# Designing a minibinder for SigX

The target is the ECF family DNA-directed RNA polymerase sigma subunit SigX from Peptoniphilus.

Target sequence: MTDSESFKSIDSEQLYEIYFDRIYKFVSHRILHKEDAEDLSAEVFMRLSEKLNSYDSTKGTLDTWVFRITRNMITDYYRKSNVKETCSIYDFANFIKFEKHVEENIEKQEEYEYLEKAVRSLSDKEQEIISMKFGAGLGNKEISELMDIGYSNVTVILHRAIKKIRKRLEEYYGE

Starting binder: SPMTIDERLAEIEKSVLKMLRNGIGGVDKDEIEELAKELKEIAKSTNDSEDISFIYLQLFILSILI

Co-folded model of the target and the binder:
Amino acid sequence: MTDSESFKSIDSEQLYEIYFDRIYKFVSHRILHKEDAEDLSAEVFMRLSEKLNSYDSTKGTLDTWVFRITRNMITDYYRKSNVKETCSIYDFANFIKFEKHVEENIEKQEEYEYLEKAVRSLSDKEQEIISMKFGAGLGNKEISELMDIGYSNVTVILHRAIKKIRKRLEEYYGE
Amino acid sequence: SPMTIDERLAEIEKSVLKMLRNGIGGVDKDEIEELAKELKEIAKSTNDSEDISFIYLQLFILSILI
Repeated sequence: MTDSESFKSIDSEQLYEIYFDRIYKFVSHRILHKEDAEDLSAEVFMRLSEKLNSYDSTKGTLDTWVFRITRNMITDYYRKSNVKETCSIYDFANFIKFEKHVEENIEKQEEYEYLEKAVRSLSDKEQEIISMKFGAGLGNKEISELMDIGYSNVTVILHRAIKKIRKRLEEYYGE
Repeated sequence: SPMTIDERLAEIEKSVLKMLRNGIGGVDKDEIEELAKELKEIAKSTNDSEDISFIYLQLFILSILI
């Protein structure tokens, strides 16, 4: 085993503390079956721990490295499971619906239900980029690298997606 | 005594939901930016995954409102 070449001297415990919940959210937004999402998330962390010594900070940020491996393993899951990737409609919209909220008021649920509906009206690409940005907390640089699209294209897609959501919400509230 | 992170997040959620309920086009952009700044500061001060996920959701809503 070679020493970690991370400039932050990150080890497996720190990797878990920083990333496990972000990985779980990222995976669970894309995999319908809860037990499979939990199993894959654990497998992703094990793989990251095994490969940590191979992380090259000159080729990308740690976030990009982590979520590239995670995204690849989700793709492999669908390939091995013969489950169509289109079943990943459990993206950021499902996160909105099921996220634990500070208040449990029914009126609060209506606002989140409208938001969920608006997000589900987006294309799959728009939903993926939204979930990377706001579900996994990725920066536009990391999204650009993960989606293999230009940085300015990420910005444009995010802007257009946000405007579509805004328009849908305005319609739902009856303006 | 200072507010806990949970209490700060609860106050922010109440403000964000009120903005949604009262009409998207009528919100104060300076207030949105101040809320977003506070959410980002809290995100830097916590490793609690539920708090971070909640913060991301609120930031998403604020980006729609602005």

All structures and binding outcomes here are computed predictions, not measurements.

## Helix 3 and its surroundings

Problem: What happens when binder helix 3 takes Y56L, F60E and L65D?

Solution: Predicted binding is far weaker, and no reliable pose emerges. Originally, Y56 lies against target F134 and G137, L65 grazes target R166, and F60 fills a hydrophobic pocket including target F92, I130, F134 and I162. Burying a charge there is probably costly, though the replacements cannot be separated.

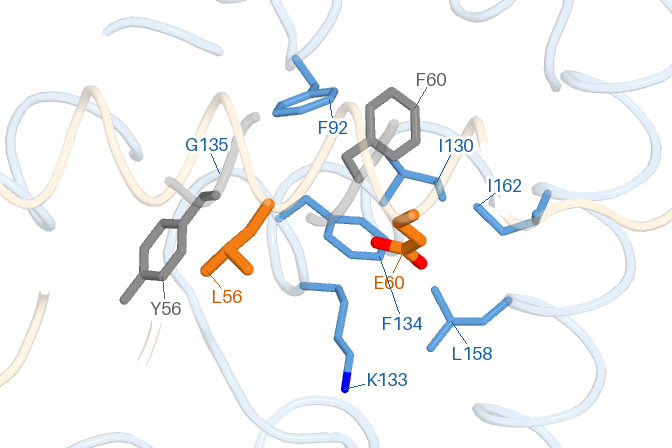
F60E and Y56L are overlaid on the earlier pose near target F92, I130 and F134, with old side chains gray, new ones orange and target residues blue. In every panel, a dashed line is a polar contact in that particular model; some don't hold up in repeat predictions, and the text doesn't count them.

Problem: How do L57K and I61K fare in the same helix?

Solution: The variant badly underperforms the starting design in silico and cannot be placed with confidence. L57 originally touches target I96 and Y112, and I61 touches target L115. At least one lysine presumably suits its nonpolar surroundings poorly.

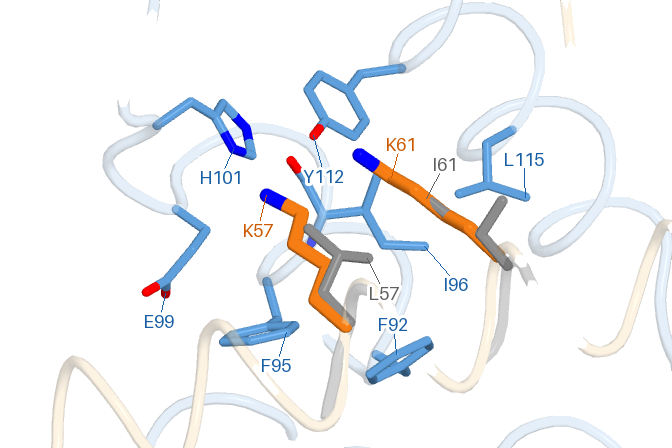
L57K and I61K are overlaid on the earlier pose near target I96, Y112 and L115.

Problem: What about K14E in helix 1, G25S in the following loop and Y56W?

Solution: This variant is predicted to bind more tightly and becomes the running best, carrying all three replacements forward. W56 meets target F134 and G137 as tyrosine did, perhaps covering more surface with its larger ring. Neither E14 nor S25 makes a lasting contact, so the contacts leave the gain unexplained.

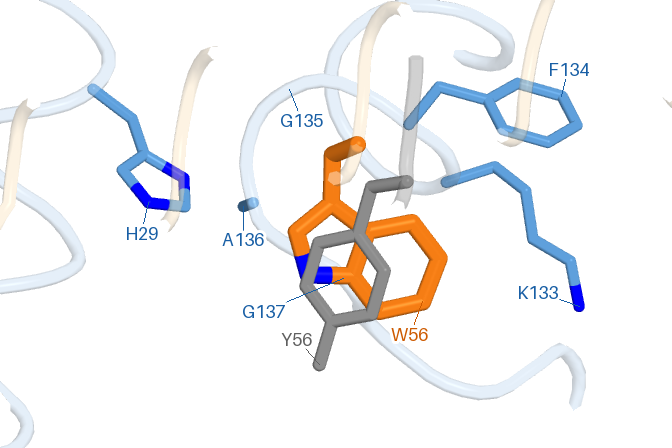
Y56W is shown beside target K133, F134 and G137.

## Helix 1 and the hydrophobic pocket

Problem: How do L17G, R21M and F60Y affect the running best?

Solution: They are expected to hurt greatly, and the pose becomes uncertain. Glycine removes the side chain resting on target K108, E111 and Y112, while methionine cannot form R21's salt bridges to target E107 and E111. Tyrosine brings a hydroxyl to the nonpolar pocket. Any of these could contribute.

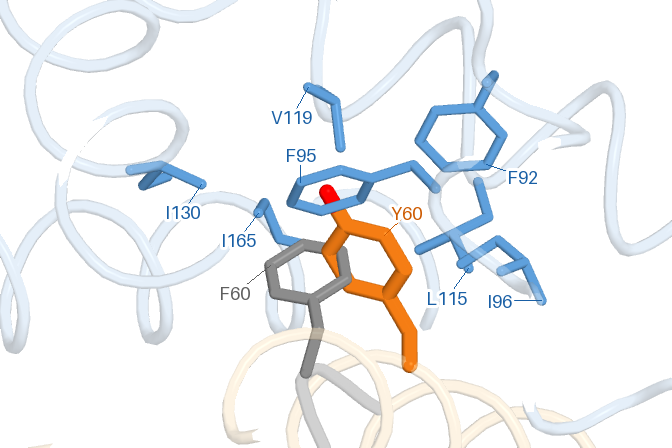
F60Y is shown among target F92, L115, V119 and I130.

Problem: What follows from L17F, L57I and F60S?

Solution: The variant is predicted to bind much more weakly, with no dependable pose. In the running best, L17 packs along target K108, E111 and Y112, and L57 against target F95, I96, E99 and Y112. Both positions stay hydrophobic, so the likeliest culprit is serine, too small and polar to fill F60's pocket.

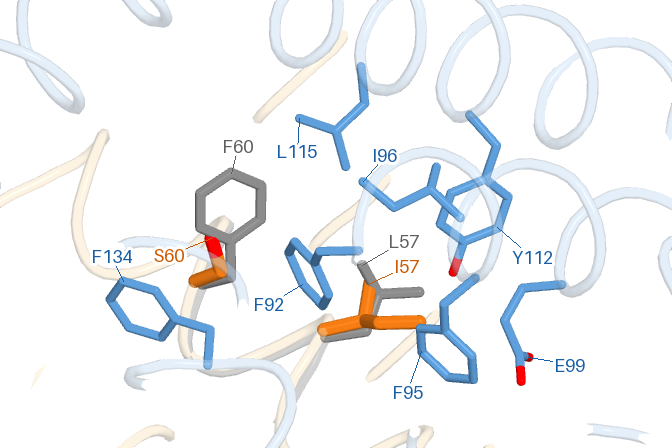
F60S and L57I are overlaid on the earlier pose near target F92, F95 and F134.

Problem: What do S49M and I64Q do at opposite ends of helix 3?

Solution: Predicted binding falls sharply, and the binder has no settled placement. S49 only brushes target Y24, whereas I64 nestles against target I162, I165, R166 and L169. A polar amide probably suits that largely hydrophobic patch poorly, although methionine's added bulk may also matter.

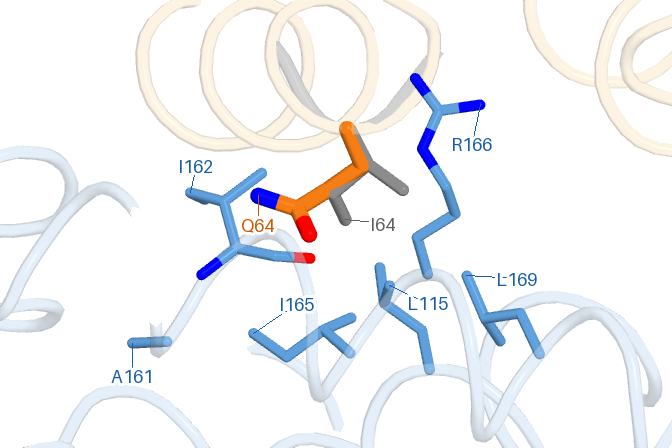
I64Q is overlaid on the earlier pose near target I162, I165, R166 and L169.

Problem: How does the binder respond to L57E with F60M?

Solution: It underperforms the running best by a wide margin in silico, and it docks differently. E57 leaves the patch around target F95 and Y112 for a salt bridge with target K133 and hydrogen bonds to N140 and T155. M60 touches only target H159 and I162. These contacts apparently cannot make up for the original hydrophobic packing.

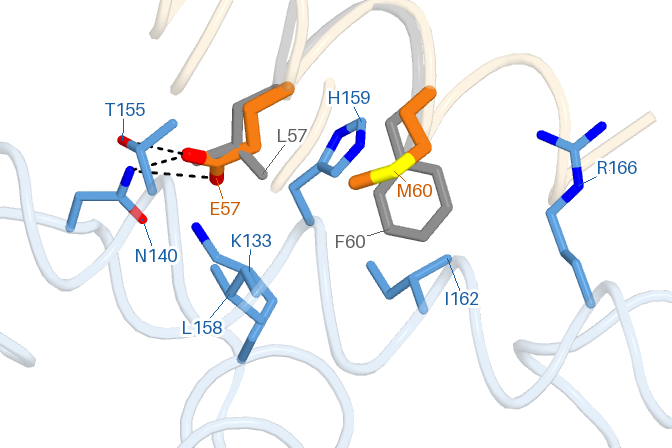
F60M and L57E are shown near target K133, N140, H159 and I162, with the old binder overlaid on the new pose.

Problem: What is the effect of I52A and F60Y in helix 3?

Solution: Predicted binding is much weaker, with no trustworthy pose. I52 makes only glancing contact with target K25, while F60 is surrounded by nonpolar side chains. Both variants containing F60Y fare poorly, suggesting that the pocket resists even an added hydroxyl.

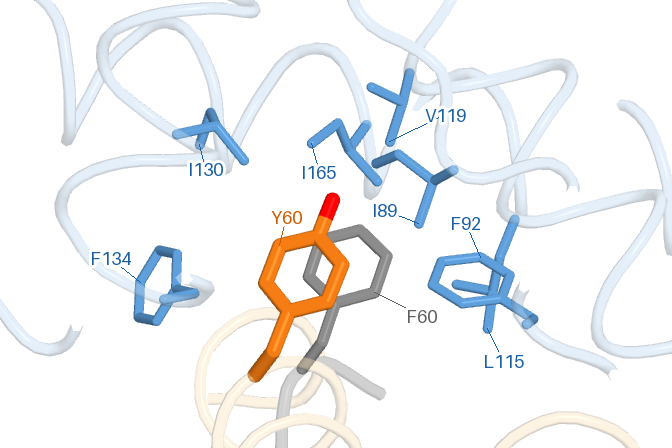
F60Y is shown near target F92, V119, F134 and I165.

## The loop and the pocket's rim

Problem: What comes of I24G and S25G in the loop, together with L57K?

Solution: The combination is expected to hurt severely. The pose shifts, and G24 loses isoleucine's packing against target R166, L169 and E170; position 25 has no lasting contact either way. K57 hydrogen-bonds to the backbone of target F95, but binder F60 loses touch with target L115. Reduced packing and a floppier loop may both contribute.

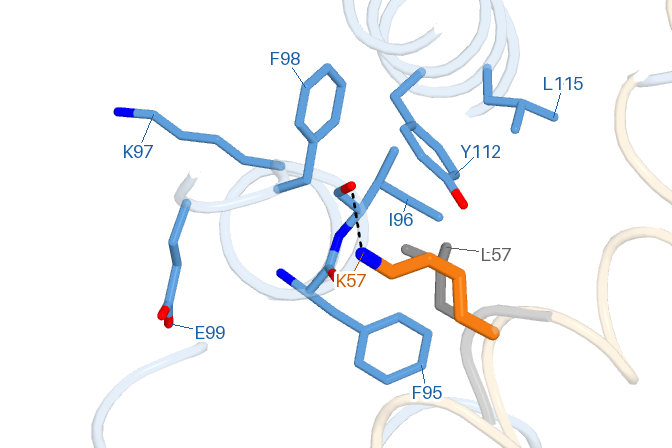
L57K is shown beside target F95, I96 and Y112.

Problem: How does pairing L17F with I61K turn out?

Solution: The variant outperforms the running best in silico and takes its place, keeping both replacements. F17 lies along target E107, K108 and E111, giving up leucine's contact with Y112. K61 preserves the packing against target L115 and adds a salt bridge to E111, plausibly because lysine combines a nonpolar stem with a charged tip. Binder E14 also now pairs with target K108. Neither replacement can be credited alone.

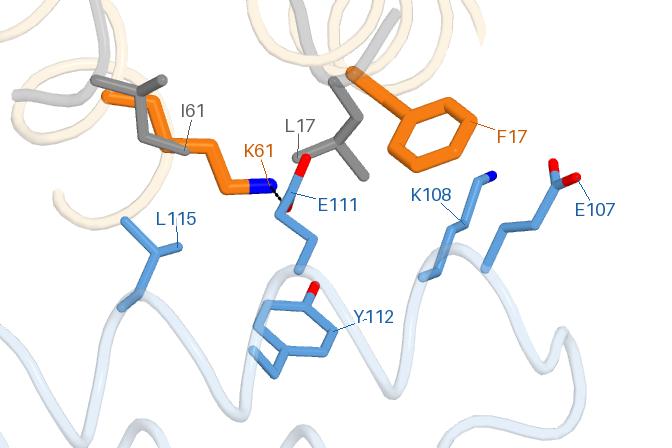
L17F and I61K are shown with target E107, K108, E111 and L115.

Problem: What happens with K44R in helix 2 and F60M?

Solution: This variant is predicted to bind more weakly than the new running best. R44 loses lysine's faint contacts with target K25 and H29. M60 retains target F92 and F134 but no longer reaches V119, I162 or I165, suggesting that a flexible chain fills the pocket less fully than a phenyl ring.

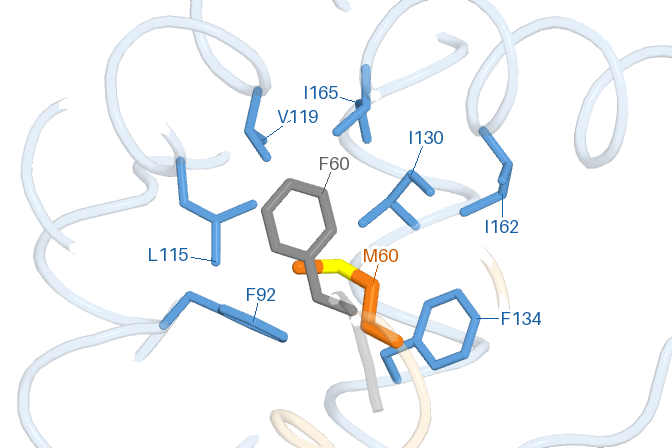
F60M is shown among target F92, V119, F134 and I165.

Problem: How do L57K and two replacements near the binder's end, S63E and I66L, perform?

Solution: Predicted binding is far weaker. Position 57 loses target F92 and Y112, despite gaining a salt bridge to E99, and binder K61 loses its bridge to target E111. E63 packs against target F134 and I162, which serine only skimmed. L66, like isoleucine, hardly reaches target R166.

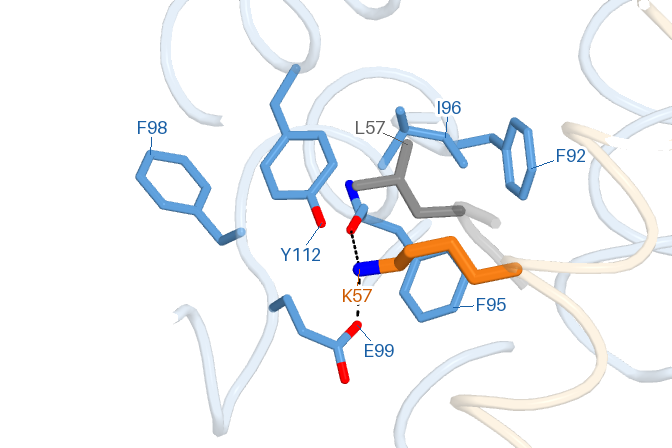
L57K is shown near target F92, F95, E99 and Y112.

Problem: What if L57K and S63E are made without I66L?

Solution: The variant again underperforms heavily in silico, so the drop does not require I66L. E63 makes the same contacts, and K57 again exchanges target F92 and Y112 for a salt bridge with E99. That charge pair seems poor compensation for leucine's packing against aromatic rings.

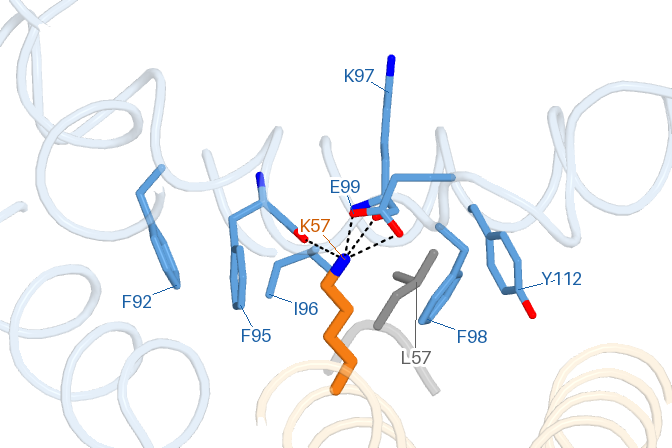
L57K is shown with target F95, I96, E99 and Y112.

Problem: And if L57K is paired with F60L?

Solution: This is expected to hurt substantially. In a shifted pose, K57 pairs with target E99 but loses all of leucine's packing. L60 touches only target I89 and F134, leaving much of the pocket behind, so hydrophobicity alone may be insufficient there.

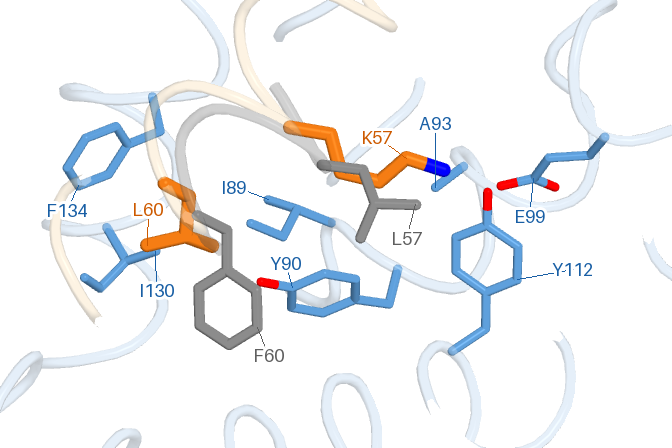
F60L and L57K are shown near target I89, E99 and F134.

Problem: What results from I24L with S63E?

Solution: Predicted binding is about the same, and neither replacement is kept. L24 stays against target R166, trades L169 for E170 and adds a backbone hydrogen bond to R166. E63 again meets target F134 and I162. Its apparent tolerance here points to L57K as the main liability in the earlier S63E variants.

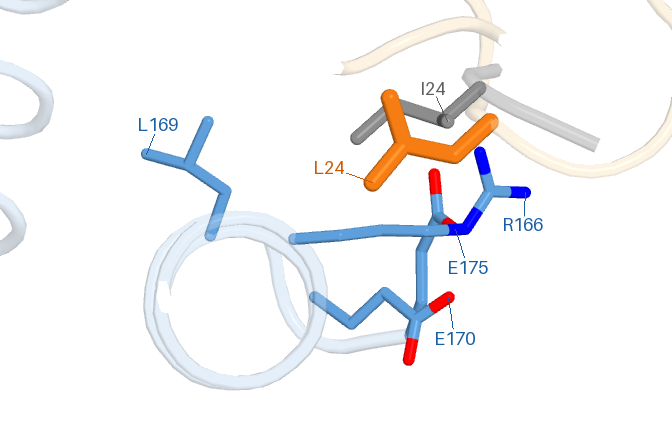
I24L is shown beside target R166, L169, E170 and E175.

Problem: How do F17Y, I24A and F60Q fare together?

Solution: The variant is predicted to bind far more weakly, and no convincing pose is found. Tyrosine adds a hydroxyl to the ring lying along target E107, K108 and E111, and alanine shortens the side chain touching target R166 and L169. Glutamine's polar amide probably fits the pocket poorly, though its share is unknown.

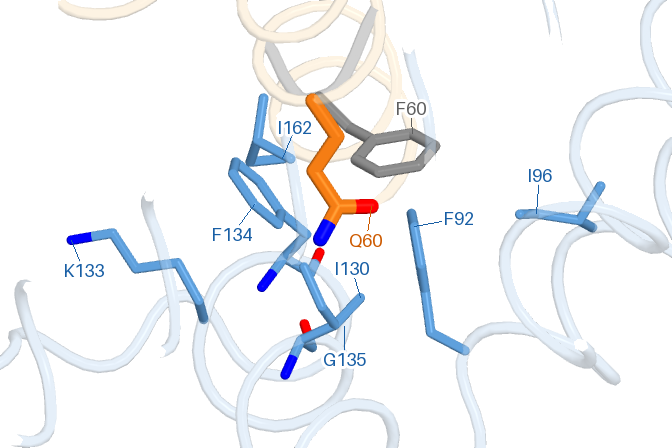
F60Q is overlaid on the earlier pose near target F92, I130, F134 and I162.

## The whole interface

The best design overall carries K14E, L17F, G25S, Y56W and I61K. Its predicted binding is far stronger than the starting binder's, and its interface is modelled with confidence.

Final binder: SPMTIDERLAEIEESVFKMLRNGISGVDKDEIEELAKELKEIAKSTNDSEDISFIWLQLFKLSILI

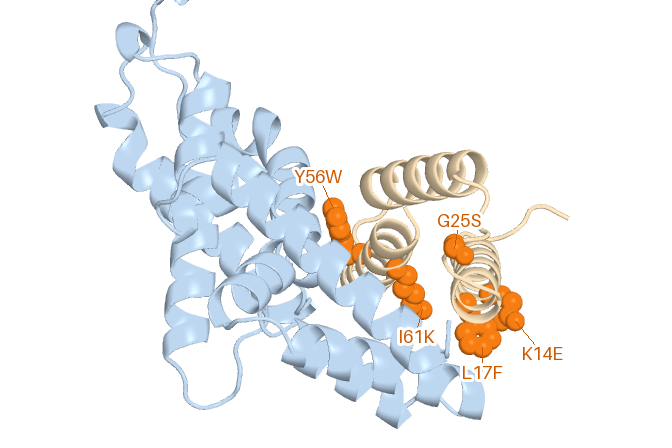
The final complex shows the target in pale blue, the binder in pale orange and side chains that differ from the start as orange spheres.

The predictions favor a hydrophobic face on binder helix 3. Position 60 wants phenylalanine among target F92, V119, F134, I162 and I165; every variant replacing it does worse. Leucine suits position 57, against target F92, F95 and Y112, and isoleucine suits position 64, against target I165, R166 and L169. Binder position 24 accepts isoleucine or leucine beside target R166.

Around this core, the favored design has aromatic rings at binder positions 17 and 56 and complementary charges: binder E13 and E14 pair with target K108, binder R21 with target E107, and binder K61 with target E111. Evidence for these edge positions is less direct, since their replacements come in groups.

The predictions argue against polar or smaller side chains at position 60 and charge at position 57, even when it gains a salt bridge. More tentatively, they disfavor a polar residue at 64 and a very small one at 24.